# Mutations in a minibinder directed at a DUF2255 family protein

The target is a DUF2255 family protein from Herbiconiux, or possibly one domain of it. Its binding site combines a short nonpolar strand with neighbouring loops and helices that carry acidic, basic and aromatic side chains. All structures and outcomes described here come from model predictions, and none from experiment.

Target sequence: MNGWTADELDAIGASEELEISTLRADGTAHRFVPIWVVGLDGALYIRSSHGPESGWFRRAASAPHVIVRAGGVQREVVLRVAAPSATDIDRAYRDKYAVIGAAWIGDLLSPLASSTTREIVPTA

Starting binder: SEEPRDEEDDERDVLLFRIQRDGRRKFGPERAAELLGVPDGKLVRKYYSYEVAELRAILEAILNA

Folding the sequences together gives this model.
């Protein structure tokens, strides 16, 4: 498997929320935590909107293989540093969440949240 | 053991997301209790409204109790 299919990108990109589950050392999954998600140029990106001290983000920093689910899609993925500029990814968040997120989009675009931007990439 | 800490961290993450998604800057006691997942009587402060920062502080007190 070499990345997201077009159907997966459409389903996840259209979903308001994505759920993330970090893995324990024995391979079992933690509870799913809801977060926001955007698509950009065939890739998917997430942030910790409250900053790098969230539980899921701290655990994913040392163990970046996680499970995500959204829009009827569930995949094991790896998190990696995002290659696109923060400005391009910020625009993607604004385009997706301008209406439903008017009250909270500022948190998601904050320097603290922006510093946590990660691409989610399907694993084999 | 790290398990109780991880469960508290996950609960905090979920509850902070619920507060954010609600989108209000202030909450009455009933809505605050609903978002925190507790009965009104568990709130240690009695105010006519609660700000997001206050809800976060109450959440930390509940999780650390």
């Amino acid at each position: 498997m070499n990345g997201w299919t077009a159907d997966e990108l459409d389903a996840i990109g259209a979903s308001e929320e994505l759920e993330i589950s970090t893995l324990r050392a024995d391979g079992t999954a933690h509870r799913f935590v809801p977060i926001w998600v955007v698509g950009l140029d065939g890739a998917l990106y997430i942030r910790s909107s409250h900053g790098p001290e969230s539980g899921w983000f701290r655990r994913a920093a040392s163990a970046p293989h996680v499970i995500v689910r959204a829009g009827g899609v569930q995949r094991e993925v790896v998190l990696r540093v995002a290659a696109p500029s923060a400005t391009d990814i910020d625009r993607a968040y604004r385009d997706k969440y301008a209406v439903i997120g008017a009250a909270w989009i500022g948190d998601l675009l904050s320097p603290l949240a922006s510093s946590t931007t990660r691409e989610i990439v399907p694993t084999a | 053991s790290e398990e109780p800490r991880d469960e508290e961290d996950d609960e905090r993450d979920v509850l902070l997301f619920r507060i954010q998604r609600d989108g209000r800057r202030k909450f009455g006691p009933e809505r605050a209790a609903e978002l925190l997942g507790v009965p009104d009587g568990k709130l240690v402060r009695k105010y006519y409204s609660y700000e997001v920062a206050e809800l976060r502080a109450i959440l930390e007190a509940i999780l650390n109790a």

The first helix of the 65-residue binder lies across the target's V33–I35 strand, with acidic residues facing target R58 and R59, and R21 facing target E17. Each mutant is made from, and compared with, the best design so far, called the baseline. Mutated positions always belong to the binder, and the residues they contact belong to the target.

1. This mutant changes D to F at position 9, F to L at 17 and R to N at 21. D9 pairs with target R58, F17 rests on E17 and P34–W36, and R21 pairs with E17. Given these mutations, the model expects diminished binding. The pose shifts, F9 merely leans on R58, L17 loses I35, and N21 hydrogen-bonds to E17. Giving up the two salt bridges may be responsible.

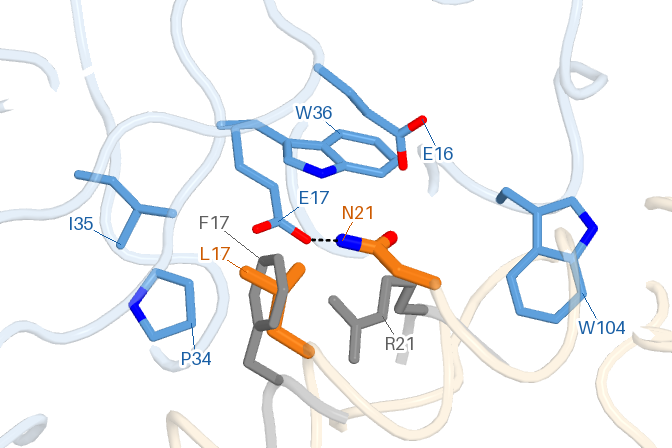
F to L at 17 and R to N at 21 near target E17, P34 and W36, with old side chains gray, new ones orange and target residues blue. The close-ups each come from a single predicted structure, whose polar contacts are dashed; the description keeps to bonds found in a majority of the models.

2. The mutations are E to D at position 3, D to Y at 10, F to W at 17 and Q to F at 20. E3 and D10 pair with target R24 and R59, F17 covers the strand, and Q20 hydrogen-bonds to W36 and S49. Relative to the baseline, predicted binding is about equivalent, so the baseline stays. In a shifted pose these polar links vanish, but Y10 spreads over H30, R31, G55, W56 and R59, perhaps compensating.

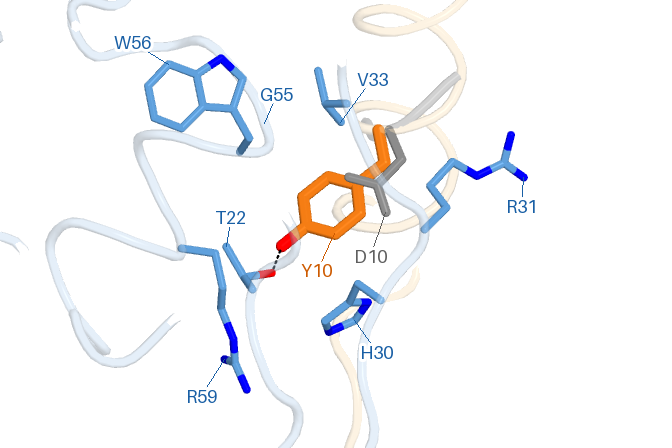
D to Y at 10 among target T22, H30, R31, W56 and R59.

3. Here E changes to Q at position 3 and D to W at 10, again affecting the partners of target R24 and R59. The pair is notable because it improves predicted binding, and it becomes the baseline. Q3 makes no stable contact, while W10 lies against R31 and hydrogen-bonds to the F32 backbone. The binder also shifts, forming salt bridges from its E7 to target R31 and its R24 to target E16, which may contribute.

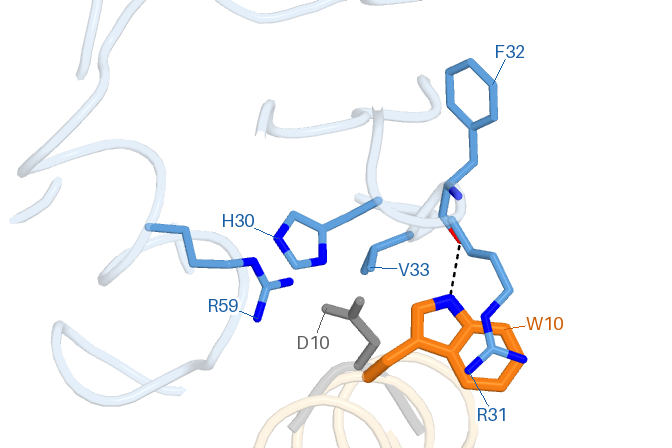
D to W at 10 beside target R31, F32 and R59.

4. Tyrosine enters at three sites: W to Y at position 10, R to Y at 21 and R to Y at 25. W10 lies on target R31, and the arginines pair with E17 and E16. In this variant, predicted recognition of the target is far poorer. No reliable pose emerges. Mutant 2 accommodates Y10, so losing both charges opposite the acidic loop is the likelier cause.

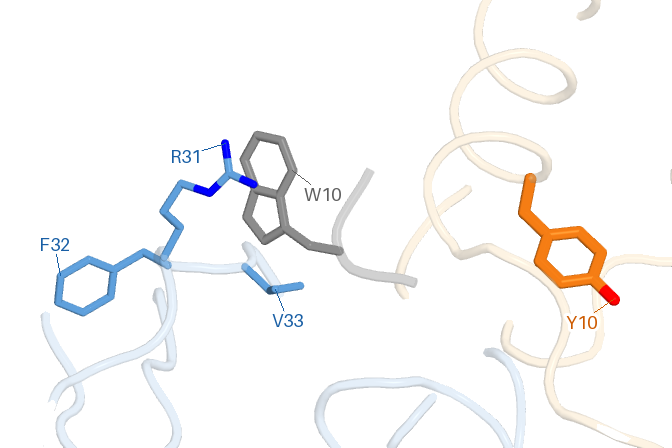
W to Y at 10 near target R31, F32 and V33, with the mutant laid onto the earlier design's pose.

5. The changes are W to D at position 10, D to E at 22 and K to R at 42. W10 contacts target R31 and F32, D22 has no stable partner, and K42 grazes D107. Given these mutations, the model expects improved binding, and all are carried forward. D10 regains R59, R42 pairs with D107, and binder D6 engages R58 and R59. Better charge pairing is a plausible explanation, and tryptophan appears dispensable at position 10.

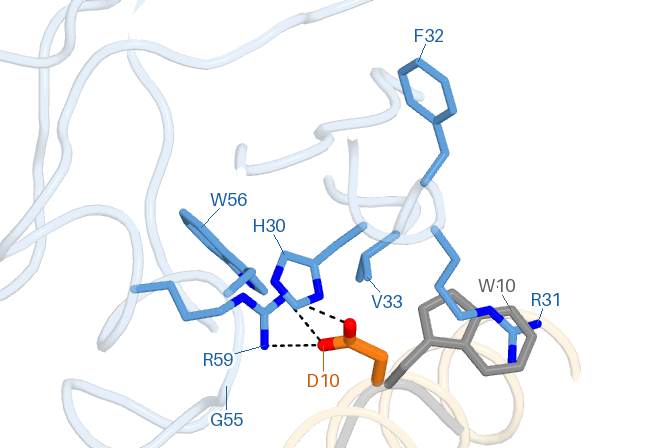
W to D at 10 near target R31, V33 and R59.

6. This mutant changes V to L at position 14, R to I at 25, P to A at 29 and L to V at 36. V14 touches target P34, P29 contacts I100 and W104, and R25 and L36 brush E16 and W104 respectively. Relative to the baseline, it is predicted to be a much poorer binder. A29 loses a backbone hydrogen bond to W104, and binder R42 no longer lies against G106 and D107. These modest differences do not clearly explain the drop.

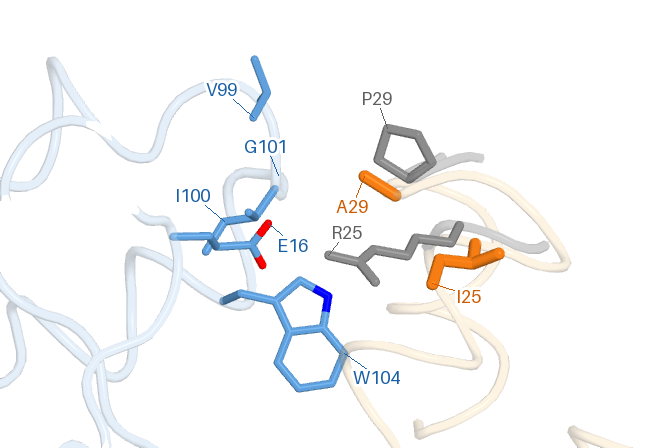
P to A at 29 and R to I at 25 near target E16, I100 and W104.

7. The mutations are F to L at position 17, R to E at 25, R to H at 42 and V to A at 44. F17 covers the strand and target W36, R25 grazes E16, R42 pairs with D107, and V44 touches S49, H50 and D107. The set is of interest because it improves predicted binding, giving a new baseline. L17 exchanges W36 for W104, and H42 and the A44 backbone hydrogen-bond to D107. Leucine may fit well between strand and tryptophan, but it also appears in mutant 1, so its effect may depend on context.

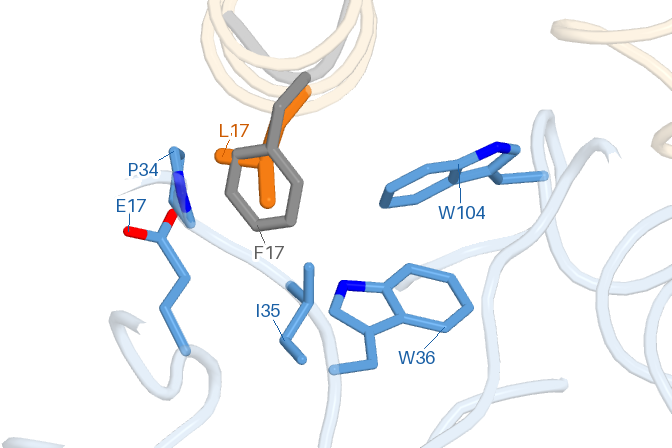
F to L at 17 among target P34, I35, W36 and W104.

8. Here R changes to F at position 5, D to Q at 13, L to Q at 36 and L to N at 43. R5 pairs with target E53, D13 touches V33, L36 skims A103, and L43 rests on W104 while its backbone bonds to A103 and D107. In this variant, predicted recognition is far poorer. Q13 gains a hydrogen bond to the P34 backbone, but F5 loses E53 and N43 only touches A103. Losing the leucine's nonpolar contact and backbone bonds probably matters.

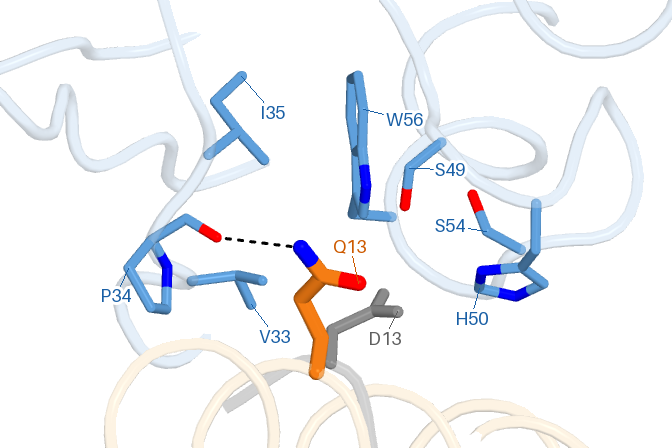
D to Q at 13 near target V33, P34 and H50.

9. The changes are D to E at position 10, G to D at 41 and A to I at 44. D10 pairs with target R59, G41 makes backbone bonds to G106 and D107, and A44 bonds to D107. Given these mutations, the model expects greatly diminished binding. E10 keeps its partners and I44 adds packing, but D41 loses the D107 bond. This close backbone approach may need glycine, and an added acid could repel D107.

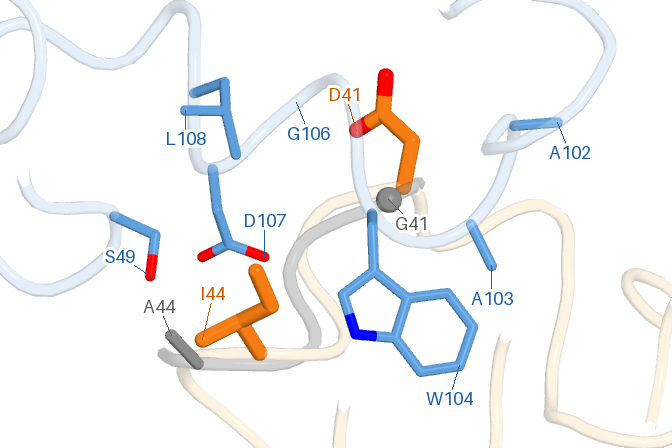
G to D at 41 and A to I at 44 near target W104, G106 and D107.

10. This mutant changes L to Y at position 17, G to A at 23, V to G at 38 and H to S at 42. L17 sits against target E17, P34, I35 and W104, G23 has no stable partner, V38 touches A103, and H42 lies on G106 and D107. Relative to the baseline, it is predicted to bind much more weakly. Y17 hydrogen-bonds to E16 and W36 but leaves I35 and W104, G38 loses contact, and S42 keeps only its hydrogen bond. Reduced packing is the likely cost.

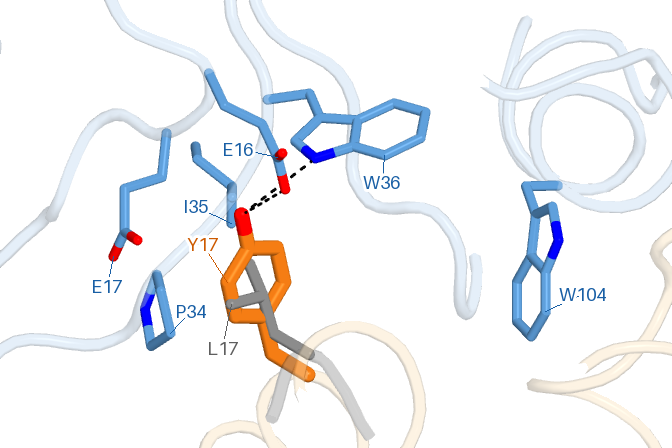
L to Y at 17 among target E16, E17, P34 and W36.

11. The mutations are E to L at position 2, D to E at 6, D to N at 10 and P to L at 29. The three acids pair with target R24, R58 and R59 respectively, and P29 rests on V99 and I100. The combination is informative because it severely impairs predicted binding. L2 disengages, E6 switches to R59, N10 only hydrogen-bonds to R59, and L29 leaves V99. A thinner network of charge pairs may be responsible.

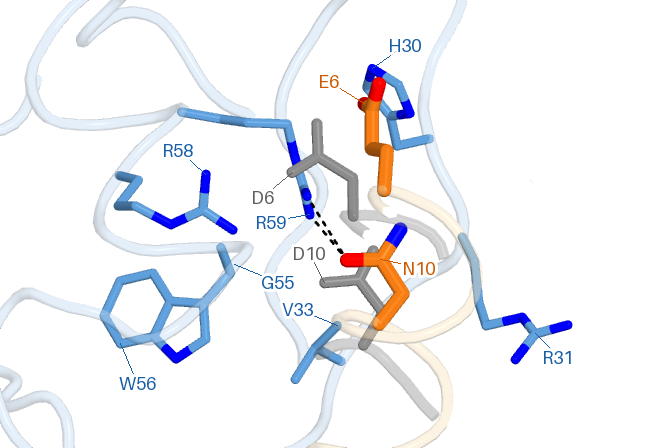
D to N at 10 and D to E at 6 near target H30, R58 and R59.

12. Here R changes to E at position 5, D to G at 13, L to S at 17 and A to D at 33. R5 pairs with target E53, D13 and L17 cover the strand, and A33 touches A102 and A103. In this variant, predicted recognition is much poorer. E5 loses its salt bridge, G13 scarcely reaches the strand, S17 loses I35 and W104, and D33 places charge against A103. The small residues probably leave the strand underpacked, and glycine may destabilize the helix.

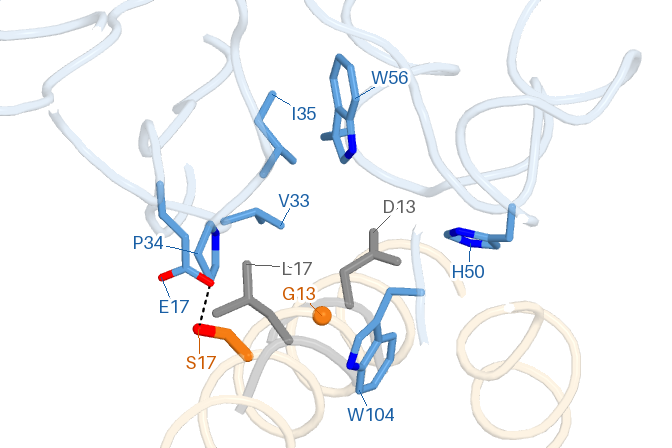
L to S at 17 and D to G at 13 over target V33, P34 and I35.

13. The changes are E to Y at position 2, R to H at 21, R to Y at 24 and A to Y at 33. E2, R21 and R24 pair with target R24, E17 and E16 respectively, while A33 touches A102 and A103. Given these mutations, the model expects sharply diminished binding. All three salt bridges disappear as H21 moves to W104, Y24 to A102 and A103, and Y33 to D107. As in mutant 4, the acidic loop seems to need positive partners.

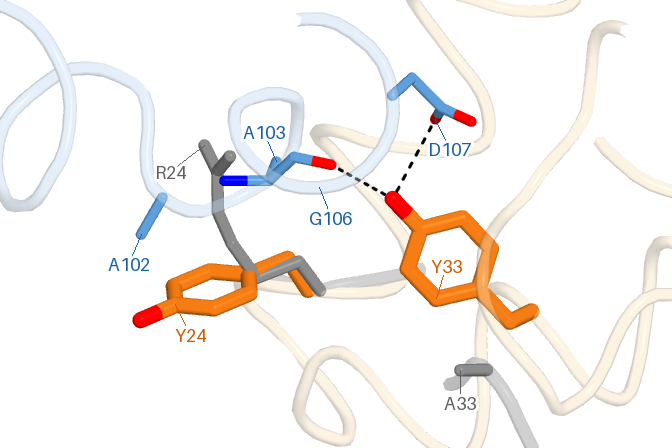
R to Y at 24 and A to Y at 33 near target A102, A103 and D107, with the old binder laid onto the new pose.

14. This mutant changes D to H at position 40 and G to F at 41. D40 grazes target G106, and G41 bonds to the backbone of G106 and D107. Relative to the baseline, it is predicted to be a far poorer binder. H40 reaches A102 and F41 touches G106, L109 and S110, but both of the glycine's backbone bonds are gone. Together with mutant 9, this suggests that a side chain at 41 obstructs the approach.

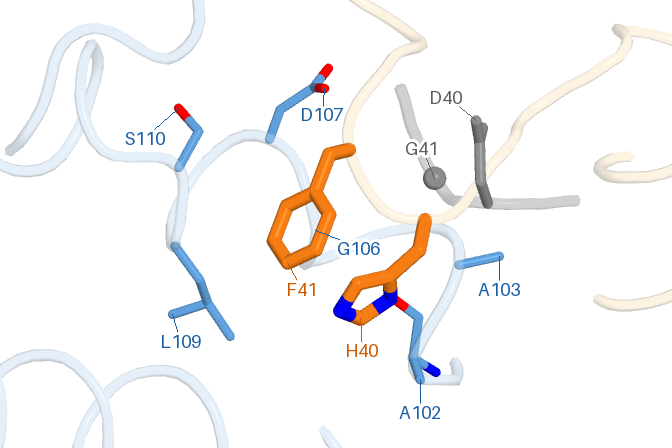
G to F at 41 and D to H at 40 near target A102, G106, L109 and S110.

15. The mutations are R to D at position 5, D to E at 13, L to E at 17 and L to D at 43. R5 pairs with target E53, D13 touches V33, and both leucines contact W104. The set merits attention because it strongly impairs predicted binding. E13 gains H50 and W56, but D5 and D43 disengage, and the binder's new E17 sits close to target E16 and E17. Repulsion and lost nonpolar packing probably combine.

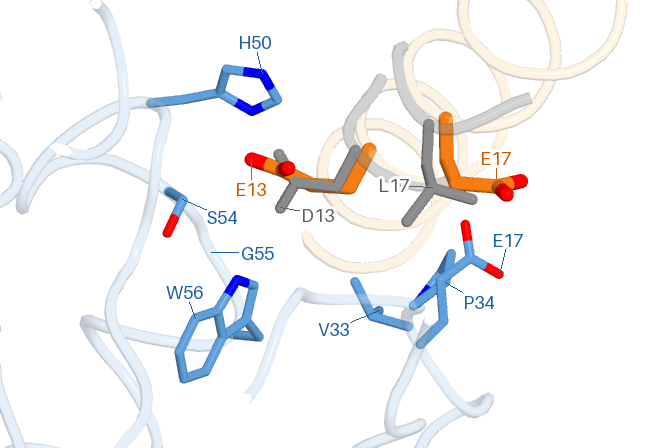
L to E at 17 and D to E at 13 near target E17, V33, P34 and H50.

16. Here E changes to Q at position 2, V to Y at 14 and Q to W at 20. E2 pairs with target R24, V14 touches P34, and Q20 rests on W104. In this variant, predicted recognition is far poorer. Q2 loses the salt bridge, Y14 stays on P34, and W20 spreads across I100–W104. Added bulk may disturb the neighbouring fit, although the contacts do not establish a cause.

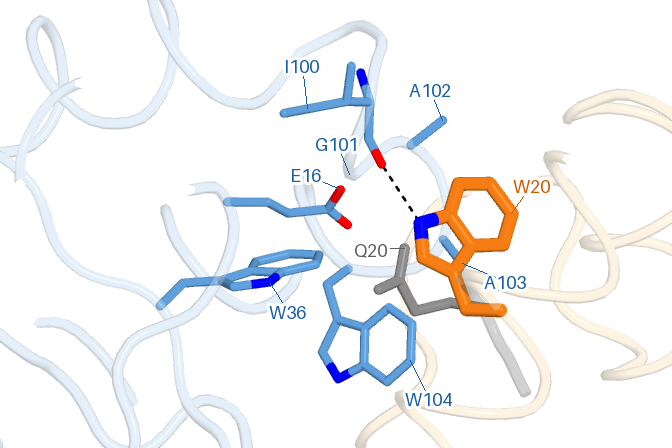
Q to W at 20 beside target I100 through W104.

The best design is mutant 7, predicted to bind far better than the starting binder. It carries Q3, L17, E22, E25, H42 and A44, with D10 restored.

Final binder: SEQPRDEEDDERDVLLLRIQREGREKFGPERAAELLGVPDGHLARKYYSYEVAELRAILEAILNA

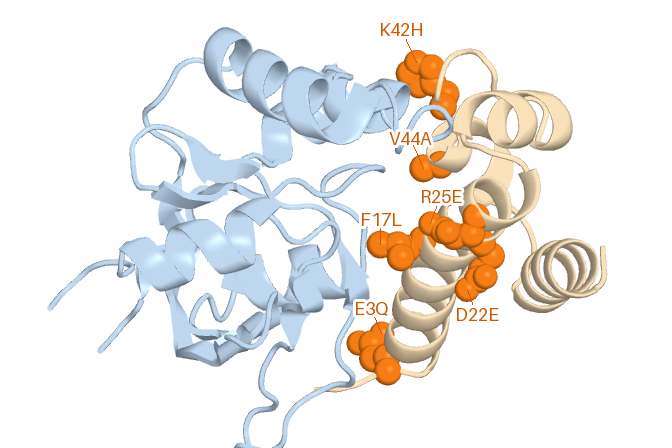
The final complex, with the target pale blue, the binder pale orange and side chains that differ from the start as orange spheres.

Because mutations always come in groups, the preferences at individual positions remain inferences. The predictions favor a first helix with complementary charges: acids at binder positions 2, 6, 9, 10 and 11 facing target R24, R31, R58 and R59, and arginines at 5, 21 and 24 facing target E53, E17 and E16. Between these regions, they favor moderate nonpolar side chains, with binder V14 on target P34 and L17 reaching I35 and W104.

Along the target's V99–D107 segment, the predictions favor compact residues at binder positions 29, 33 and 38, glycine at 41, a hydrogen-bonding side chain at 42 and leucine at 43. These accompany backbone bonds from binder residues 41 and 43–45 to target D107. They disfavor a side chain at 41, polar replacements for L17 or L43, removal of the arginines facing the acidic loop, and aromatic bulk that adds contacts at the expense of existing charge pairs or backbone bonds.